Substitutions in a minibinder against Cas2

The target was CRISPR-associated endoribonuclease Cas2.

Target sequence: MMVVVAYDVNTETPEGRKRLRAVAKISAKYGQRVQNSVFECEVSPSDYLMLVHDLVEVMDQERDSLRMYKLGAKHSSKIEQFGRRRHLPVDDVMLI

Starting binder sequence: MSYYERLQRELARRVERKARESGDPGLFYARFLAEAAKEKGMEFSEEDVAKLARRLAASPNPVAAFFAIGKAIYVENPEEFIEYVAENV

Here is the predicted structure of the unmutated complex.
Amino acid sequence: MMVVVAYDVNTETPEGRKRLRAVAKISAKYGQRVQNSVFECEVSPSDYLMLVHDLVEVMDQERDSLRMYKLGAKHSSKIEQFGRRRHLPVDDVMLI
Amino acid sequence: MSYYERLQRELARRVERKARESGDPGLFYARFLAEAAKEKGMEFSEEDVAKLARRLAASPNPVAAFFAIGKAIYVENPEEFIEYVAENV
Repeated sequence: MMVVVAYDVNTETPEGRKRLRAVAKISAKYGQRVQNSVFECEVSPSDYLMLVHDLVEVMDQERDSLRMYKLGAKHSSKIEQFGRRRHLPVDDVMLI
Repeated sequence: MSYYERLQRELARRVERKARESGDPGLFYARFLAEAAKEKGMEFSEEDVAKLARRLAASPNPVAAFFAIGKAIYVENPEEFIEYVAENV
């Protein structure tokens, strides 16, 4: 099952950057970092629940937002990519 | 405070008490979640239940993780998980 993880965090603080790195490290067990804070993960149902557990444990529920989009089968037909195609390193925070 | 936030707070106390009384809180939470997931067509092996139980037992806030995971099972209507807990605790 393909799940898209979108994590909204303020990376202007060291604490927010640390949380993003933790989210990236957790998500990399199951998938690829496709944008600074967006991950595409392939998971079984039990892995999905463990992914939720691990992400909730590291996020700041007062400051951050976590969204998970369950795309299911045929997820390649549900994702369009334009522009530069890269897989971002798991442990990096991209600064603009 | 919303109706569901208040209900969840009350249920959290009851679920946590039952989990403690079971003697194995992580396994209690994991089995509860596995039954809810089964209702939604997600089958867990005994190995999957054991993995989830160990992670819940290691959590600094197991009951909060329990509700977060349960709501993820009911992704379109997360309040349905709160109602499910009310009916089964």

All structures and changes in binding described here were computed, and none was checked by experiment.

The first variant was D48E+I69R. In the starting design, the initial baseline, D48 hydrogen-bonded to target S46, and I69 lay against target L49 and H53. The predicted effect was negative. The variant could not be placed reliably on the target, so its contacts were unknown. A long, charged arginine may have been a poor neighbor for target L49, though either substitution could have been responsible.

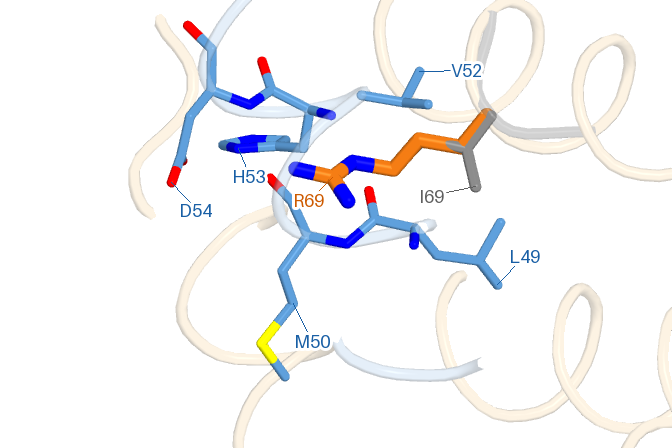
I69R overlaid on the baseline pose near target L49, V52 and H53, with the old side chain gray, the new one orange and target residues blue. The close-ups each come from a single predicted structure, whose polar contacts are dashed; the description keeps to bonds found in a majority of the models.

L52F replaced a binder leucine in helix 3 that rested on target M50. This too had a negative predicted effect, and no dependable binding pose emerged. The ring was possibly too bulky for the space beside the methionine.

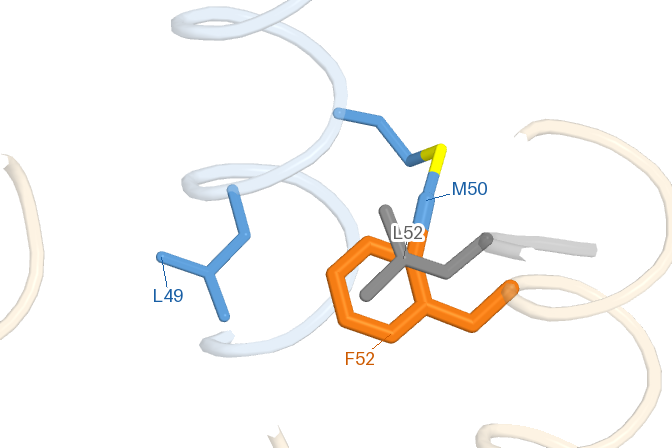
L52F beside target L49 and M50.

Next came R55Y+I73V. Binder R55 touched target M50, made a backbone hydrogen bond with H53 and formed a salt bridge with D54, but also lay near the like charge of target K29. Binder I73 contacted target L49. The effect was predicted to be positive, and the variant became the baseline. Y55 lay against target M50 and D54 and hydrogen-bonded to H53 and D54, while V73 still reached target L49. The pose shifted, and binder A72 lost its packing against target V52. Tyrosine plausibly relieved charge repulsion while preserving polar contacts, but its contribution was not separated from that of valine.

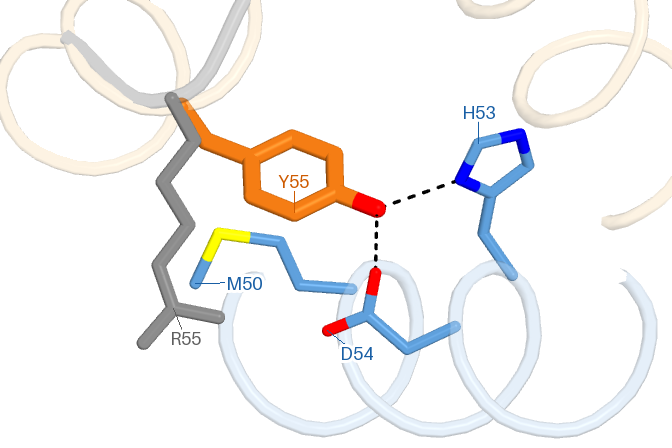
R55Y with target M50, H53 and D54, the old binder superimposed on the new pose.

Y55V+I69L changed that tyrosine and the helix 4 isoleucine that sat against target L49 and H53. The prediction was negative. V55 retained only target M50, and L69 merely grazed its two partners. Binder M42 and A72 picked up target Y48 and V52, respectively, which apparently did not make up for the lost hydrogen bonds and looser packing.

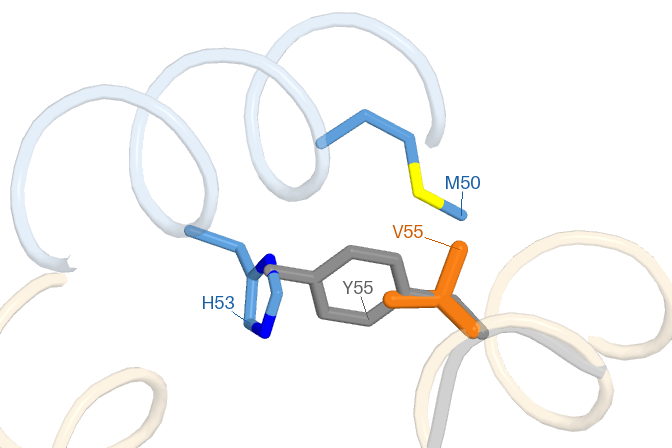
Y55V with target M50 and H53, the old binder superimposed on the new pose.

F44L altered a binder loop residue in contact with target P45, S46 and L49. The predicted effect was strongly positive, and L44 was carried forward. Leucine touched only target P45, but binder M42 gained target L49, and binder D48 gained target P45 and a hydrogen bond to the backbone of target S46. The smaller side chain probably let its neighbors settle closer to the start of the target helix.

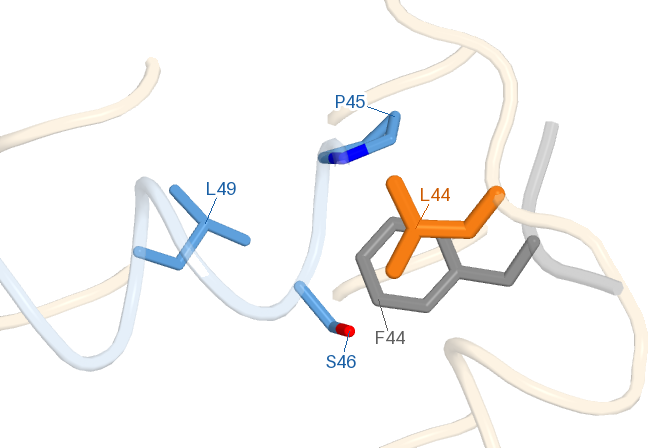
F44L beside target P45, S46 and L49.

In Y55W+I69L, the outgoing tyrosine contacted target M50, H53 and D54, hydrogen-bonding to the latter two, and the isoleucine contacted target L49 and H53. Against the new baseline, the predicted effect was negative. L69 kept both partners, and binder L52 and A72 gained contacts, but W55 lost target D54 and the hydrogen bonds. This suggested that a larger ring could not stand in for the tyrosine hydroxyl, although I69L may have contributed.

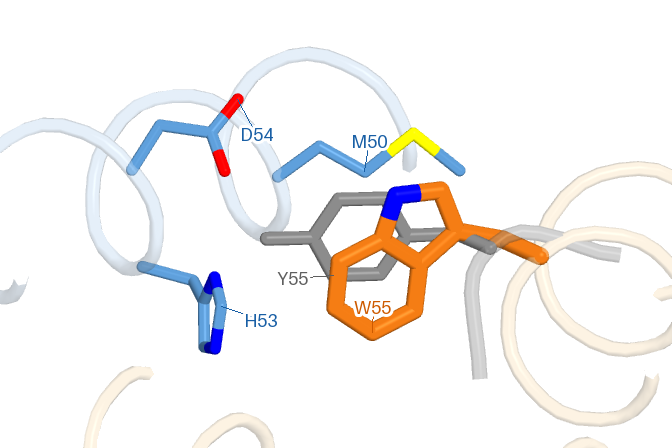
Y55W beside target M50, H53 and D54.

D48I+K51N replaced two charged residues in binder helix 3. D48 hydrogen-bonded to target S44 and S46 and touched P45, while K51 formed a salt bridge with target D47 and touched M50. A strongly negative effect was predicted. The modelled pose was too uncertain to read, but isoleucine cannot make the aspartate's hydrogen bonds, and neutral asparagine cannot form a salt bridge.

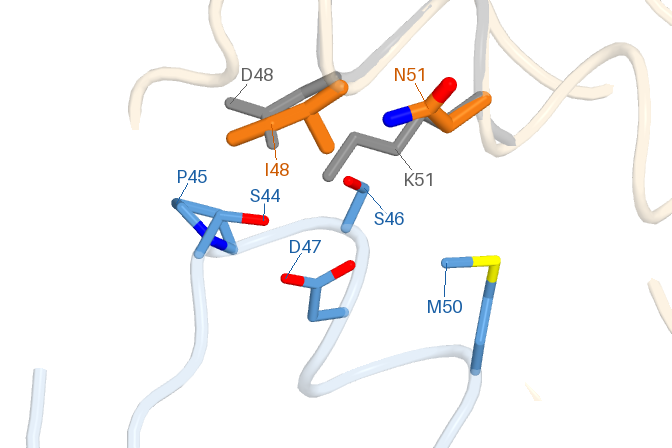
D48I+K51N overlaid on the baseline pose near target S44, S46, D47 and M50.

M42Y+Y55F exchanged the loop methionine lying on target P45 and L49 and removed the tyrosine hydroxyl facing target H53 and D54. The pair came out strongly negative in the prediction, with no trustworthy pose. Lost hydrogen bonding at binder position 55, crowding by a rigid ring at 42, or both could have been the cause.

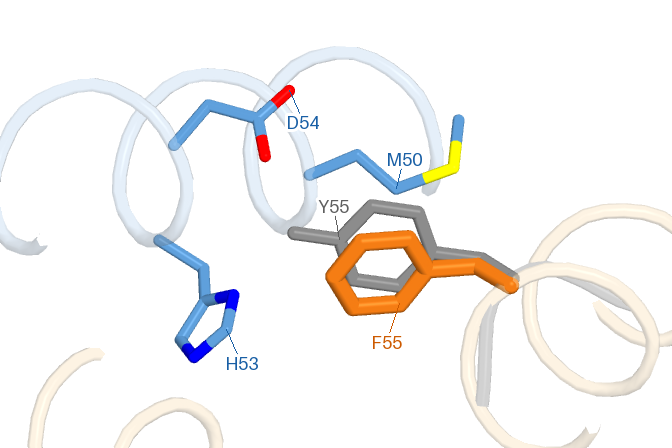
Y55F overlaid on the baseline pose near target M50, H53 and D54.

A72I+E87R involved a helix 4 alanine that only brushed target V52 and a helix 5 glutamate with no persistent target contact. The predicted effect was large and positive, so both substitutions entered the baseline. I72 reached target L49, V52 and H53, whereas R87 made no lasting contact. Filling a largely hydrophobic gap with isoleucine was the likelier explanation, though neither substitution was tested alone.

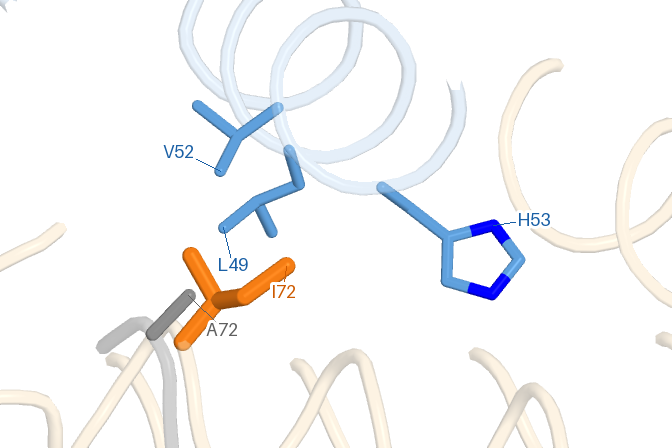
A72I beside target L49, V52 and H53.

E43K+K51Y changed a loop glutamate that skimmed target P45 and the lysine paired with target D47. Here the predicted effect was negative. K43 remained peripheral, Y51 made only glancing contact with target S46 and M50, and binder I72 lost target L49. The tyrosine seemed to offer too little packing to repay the missing salt bridge.

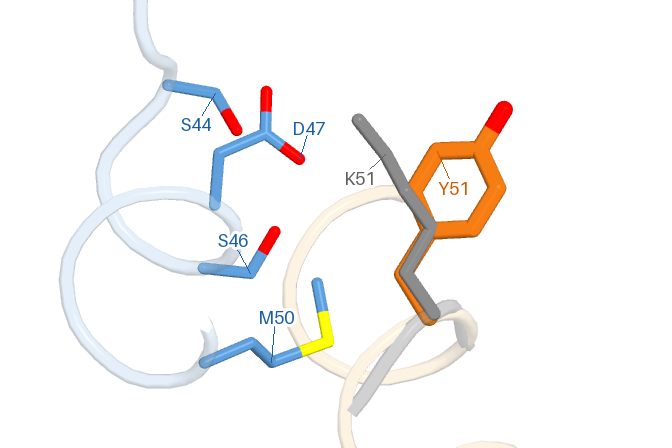
K51Y beside target S46, D47 and M50.

K71V+I72A replaced a lysine with no steady target partner and the isoleucine spanning target L49, V52 and H53. The prediction was strongly negative. V71 made no steady contact either, A72 scarcely reached target V52, and binder V73 lost target L49. Since R87 was still present, this supported the inference that the earlier gain came from packing at binder position 72.

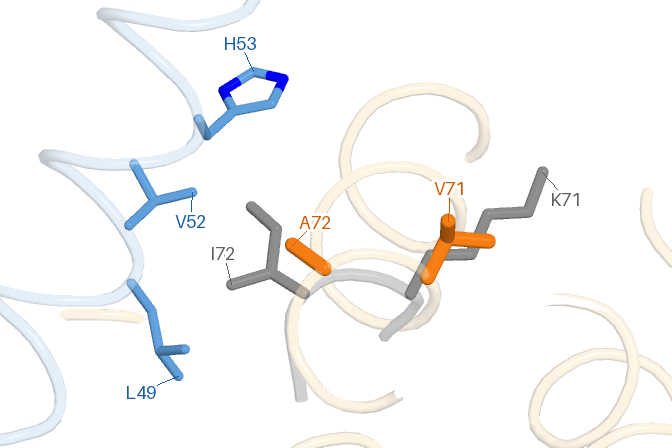
K71V+I72A with target L49, V52 and H53.

D48F+K51E acted on the aspartate bonded to target S44 and S46 and the lysine bridged to target D47. Its predicted effect was strongly negative, and the binder could not be positioned with confidence. Phenylalanine presumably forfeited the hydrogen bonds, and glutamate may have repelled target D47.

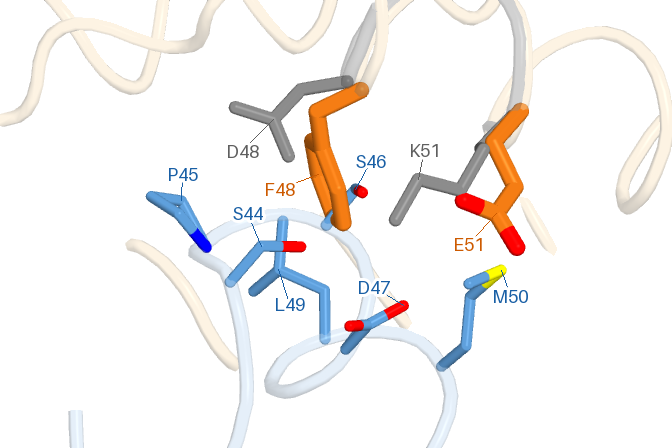
D48F+K51E overlaid on the baseline pose near target S44, P45, S46 and D47.

A65S+I69S put serines into binder helix 4, where A65 lightly touched target H53 and I69 leaned on target L49 and H53. A large negative effect was predicted. S65 was as marginal as the alanine, and S69 hardly reached either partner. The loss of the isoleucine's hydrophobic bulk was the more probable cause.

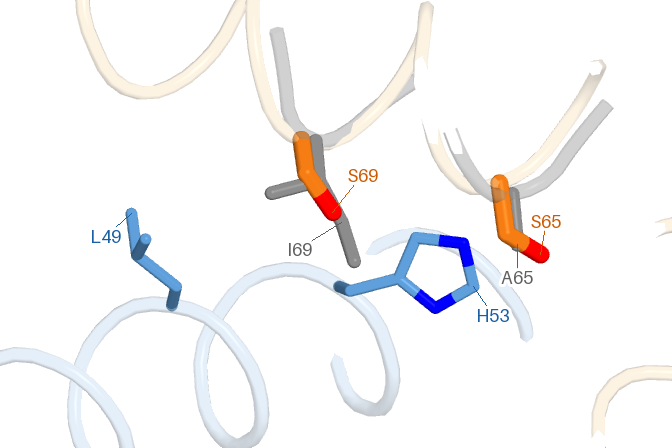
A65S+I69S beside target L49 and H53.

Y55L changed only the tyrosine that engaged target M50, H53 and D54. The predicted effect was strongly negative. Leucine kept target M50 but lost all contact with H53 and D54. With no second substitution involved, this was the clearest sign that hydrophobic contact with the methionine was not enough at this position.

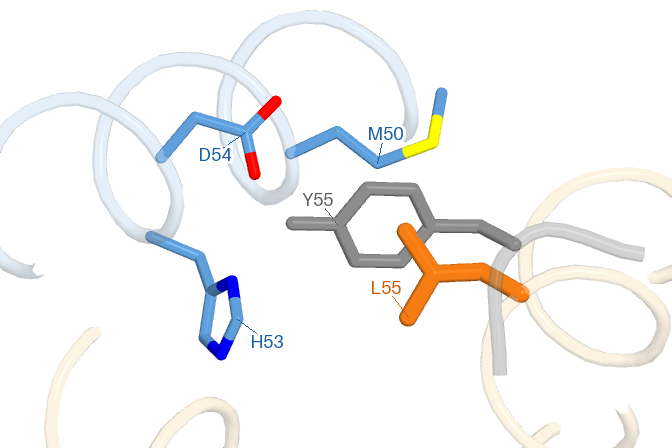
Y55L beside target M50, H53 and D54.

E43G+D48A removed two binder carboxylates, one at the edge of target P45 and the other hydrogen-bonded to target S44 and S46. The computed effect was strongly negative. G43 had no stable contact, and A48 only grazed target S46. Because E43 had made so little contact, the aspartate's lost hydrogen bonds probably mattered more, though glycine may also have loosened the loop.

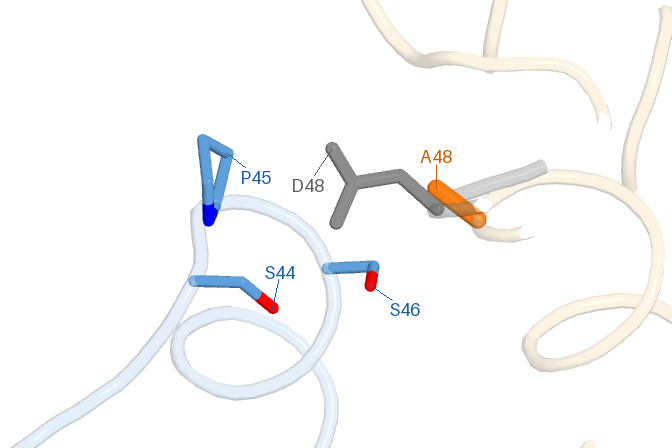
D48A beside target S44, P45 and S46.

M42L+Y55E replaced the methionine on target P45 and L49 and the tyrosine on target M50, H53 and D54. This variant also gave a strongly negative prediction. L42 preserved the methionine's contacts, but E55 held only target M50, and binder I72 lost target L49. Besides giving up the hydrogen bonds, glutamate may have placed an unfavorable charge near target D54.

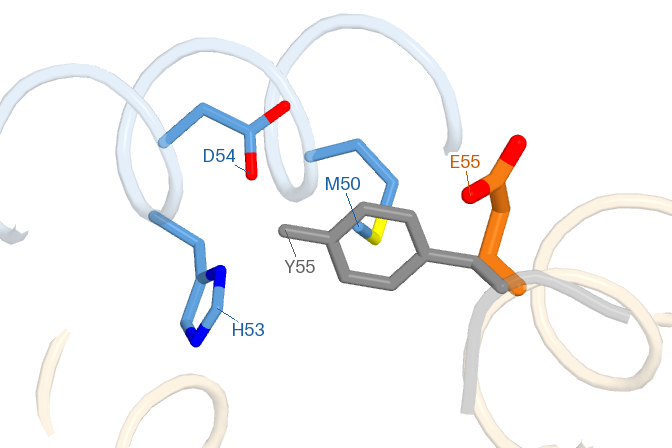
Y55E beside target M50, H53 and D54.

The best design overall carried F44L+R55Y+A72I+I73V+E87R. Its modelled interface was confident, and the predicted effect relative to the start was strongly positive.

Final binder sequence: MSYYERLQRELARRVERKARESGDPGLFYARFLAEAAKEKGMELSEEDVAKLARYLAASPNPVAAFFAIGKIVYVENPEEFIEYVARNV

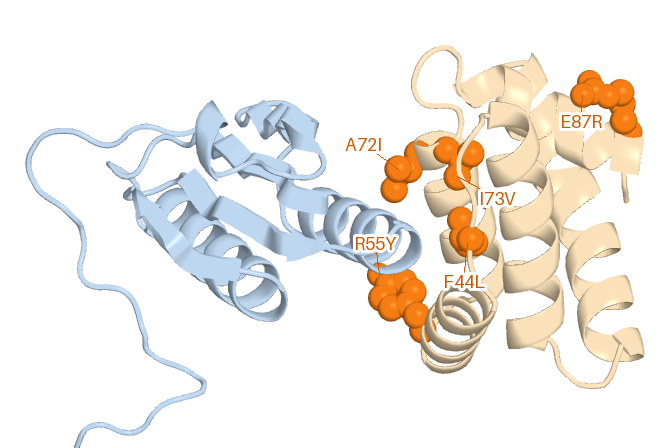
The final complex, with the target pale blue, the binder pale orange and side chains that differ from the start shown as orange spheres.

The predictions favored a binder that covered the target from S44 to D54, with hydrophobic packing flanked by specific polar contacts. At the start of the target helix, they preferred an aspartate at binder position 48 to hydrogen-bond with target S44 and S46, and a lysine at 51 to pair with target D47. Farther along, they preferred tyrosine at binder position 55, which both packed against target M50 and hydrogen-bonded to target H53 and D54. Binder isoleucines at 69 and 72, supported by V73, covered the target patch of L49, V52 and H53. In the binder loop, M42 and a modestly sized L44 sat against target P45.

The predictions disfavored phenylalanine at binder positions 44 and 52 and leucine at 55, each compared in isolation. On the less direct evidence of paired substitutions, they also argued against other replacements for Y55, giving up D48 or K51, small side chains at 69 or 72, and a charged one at 69.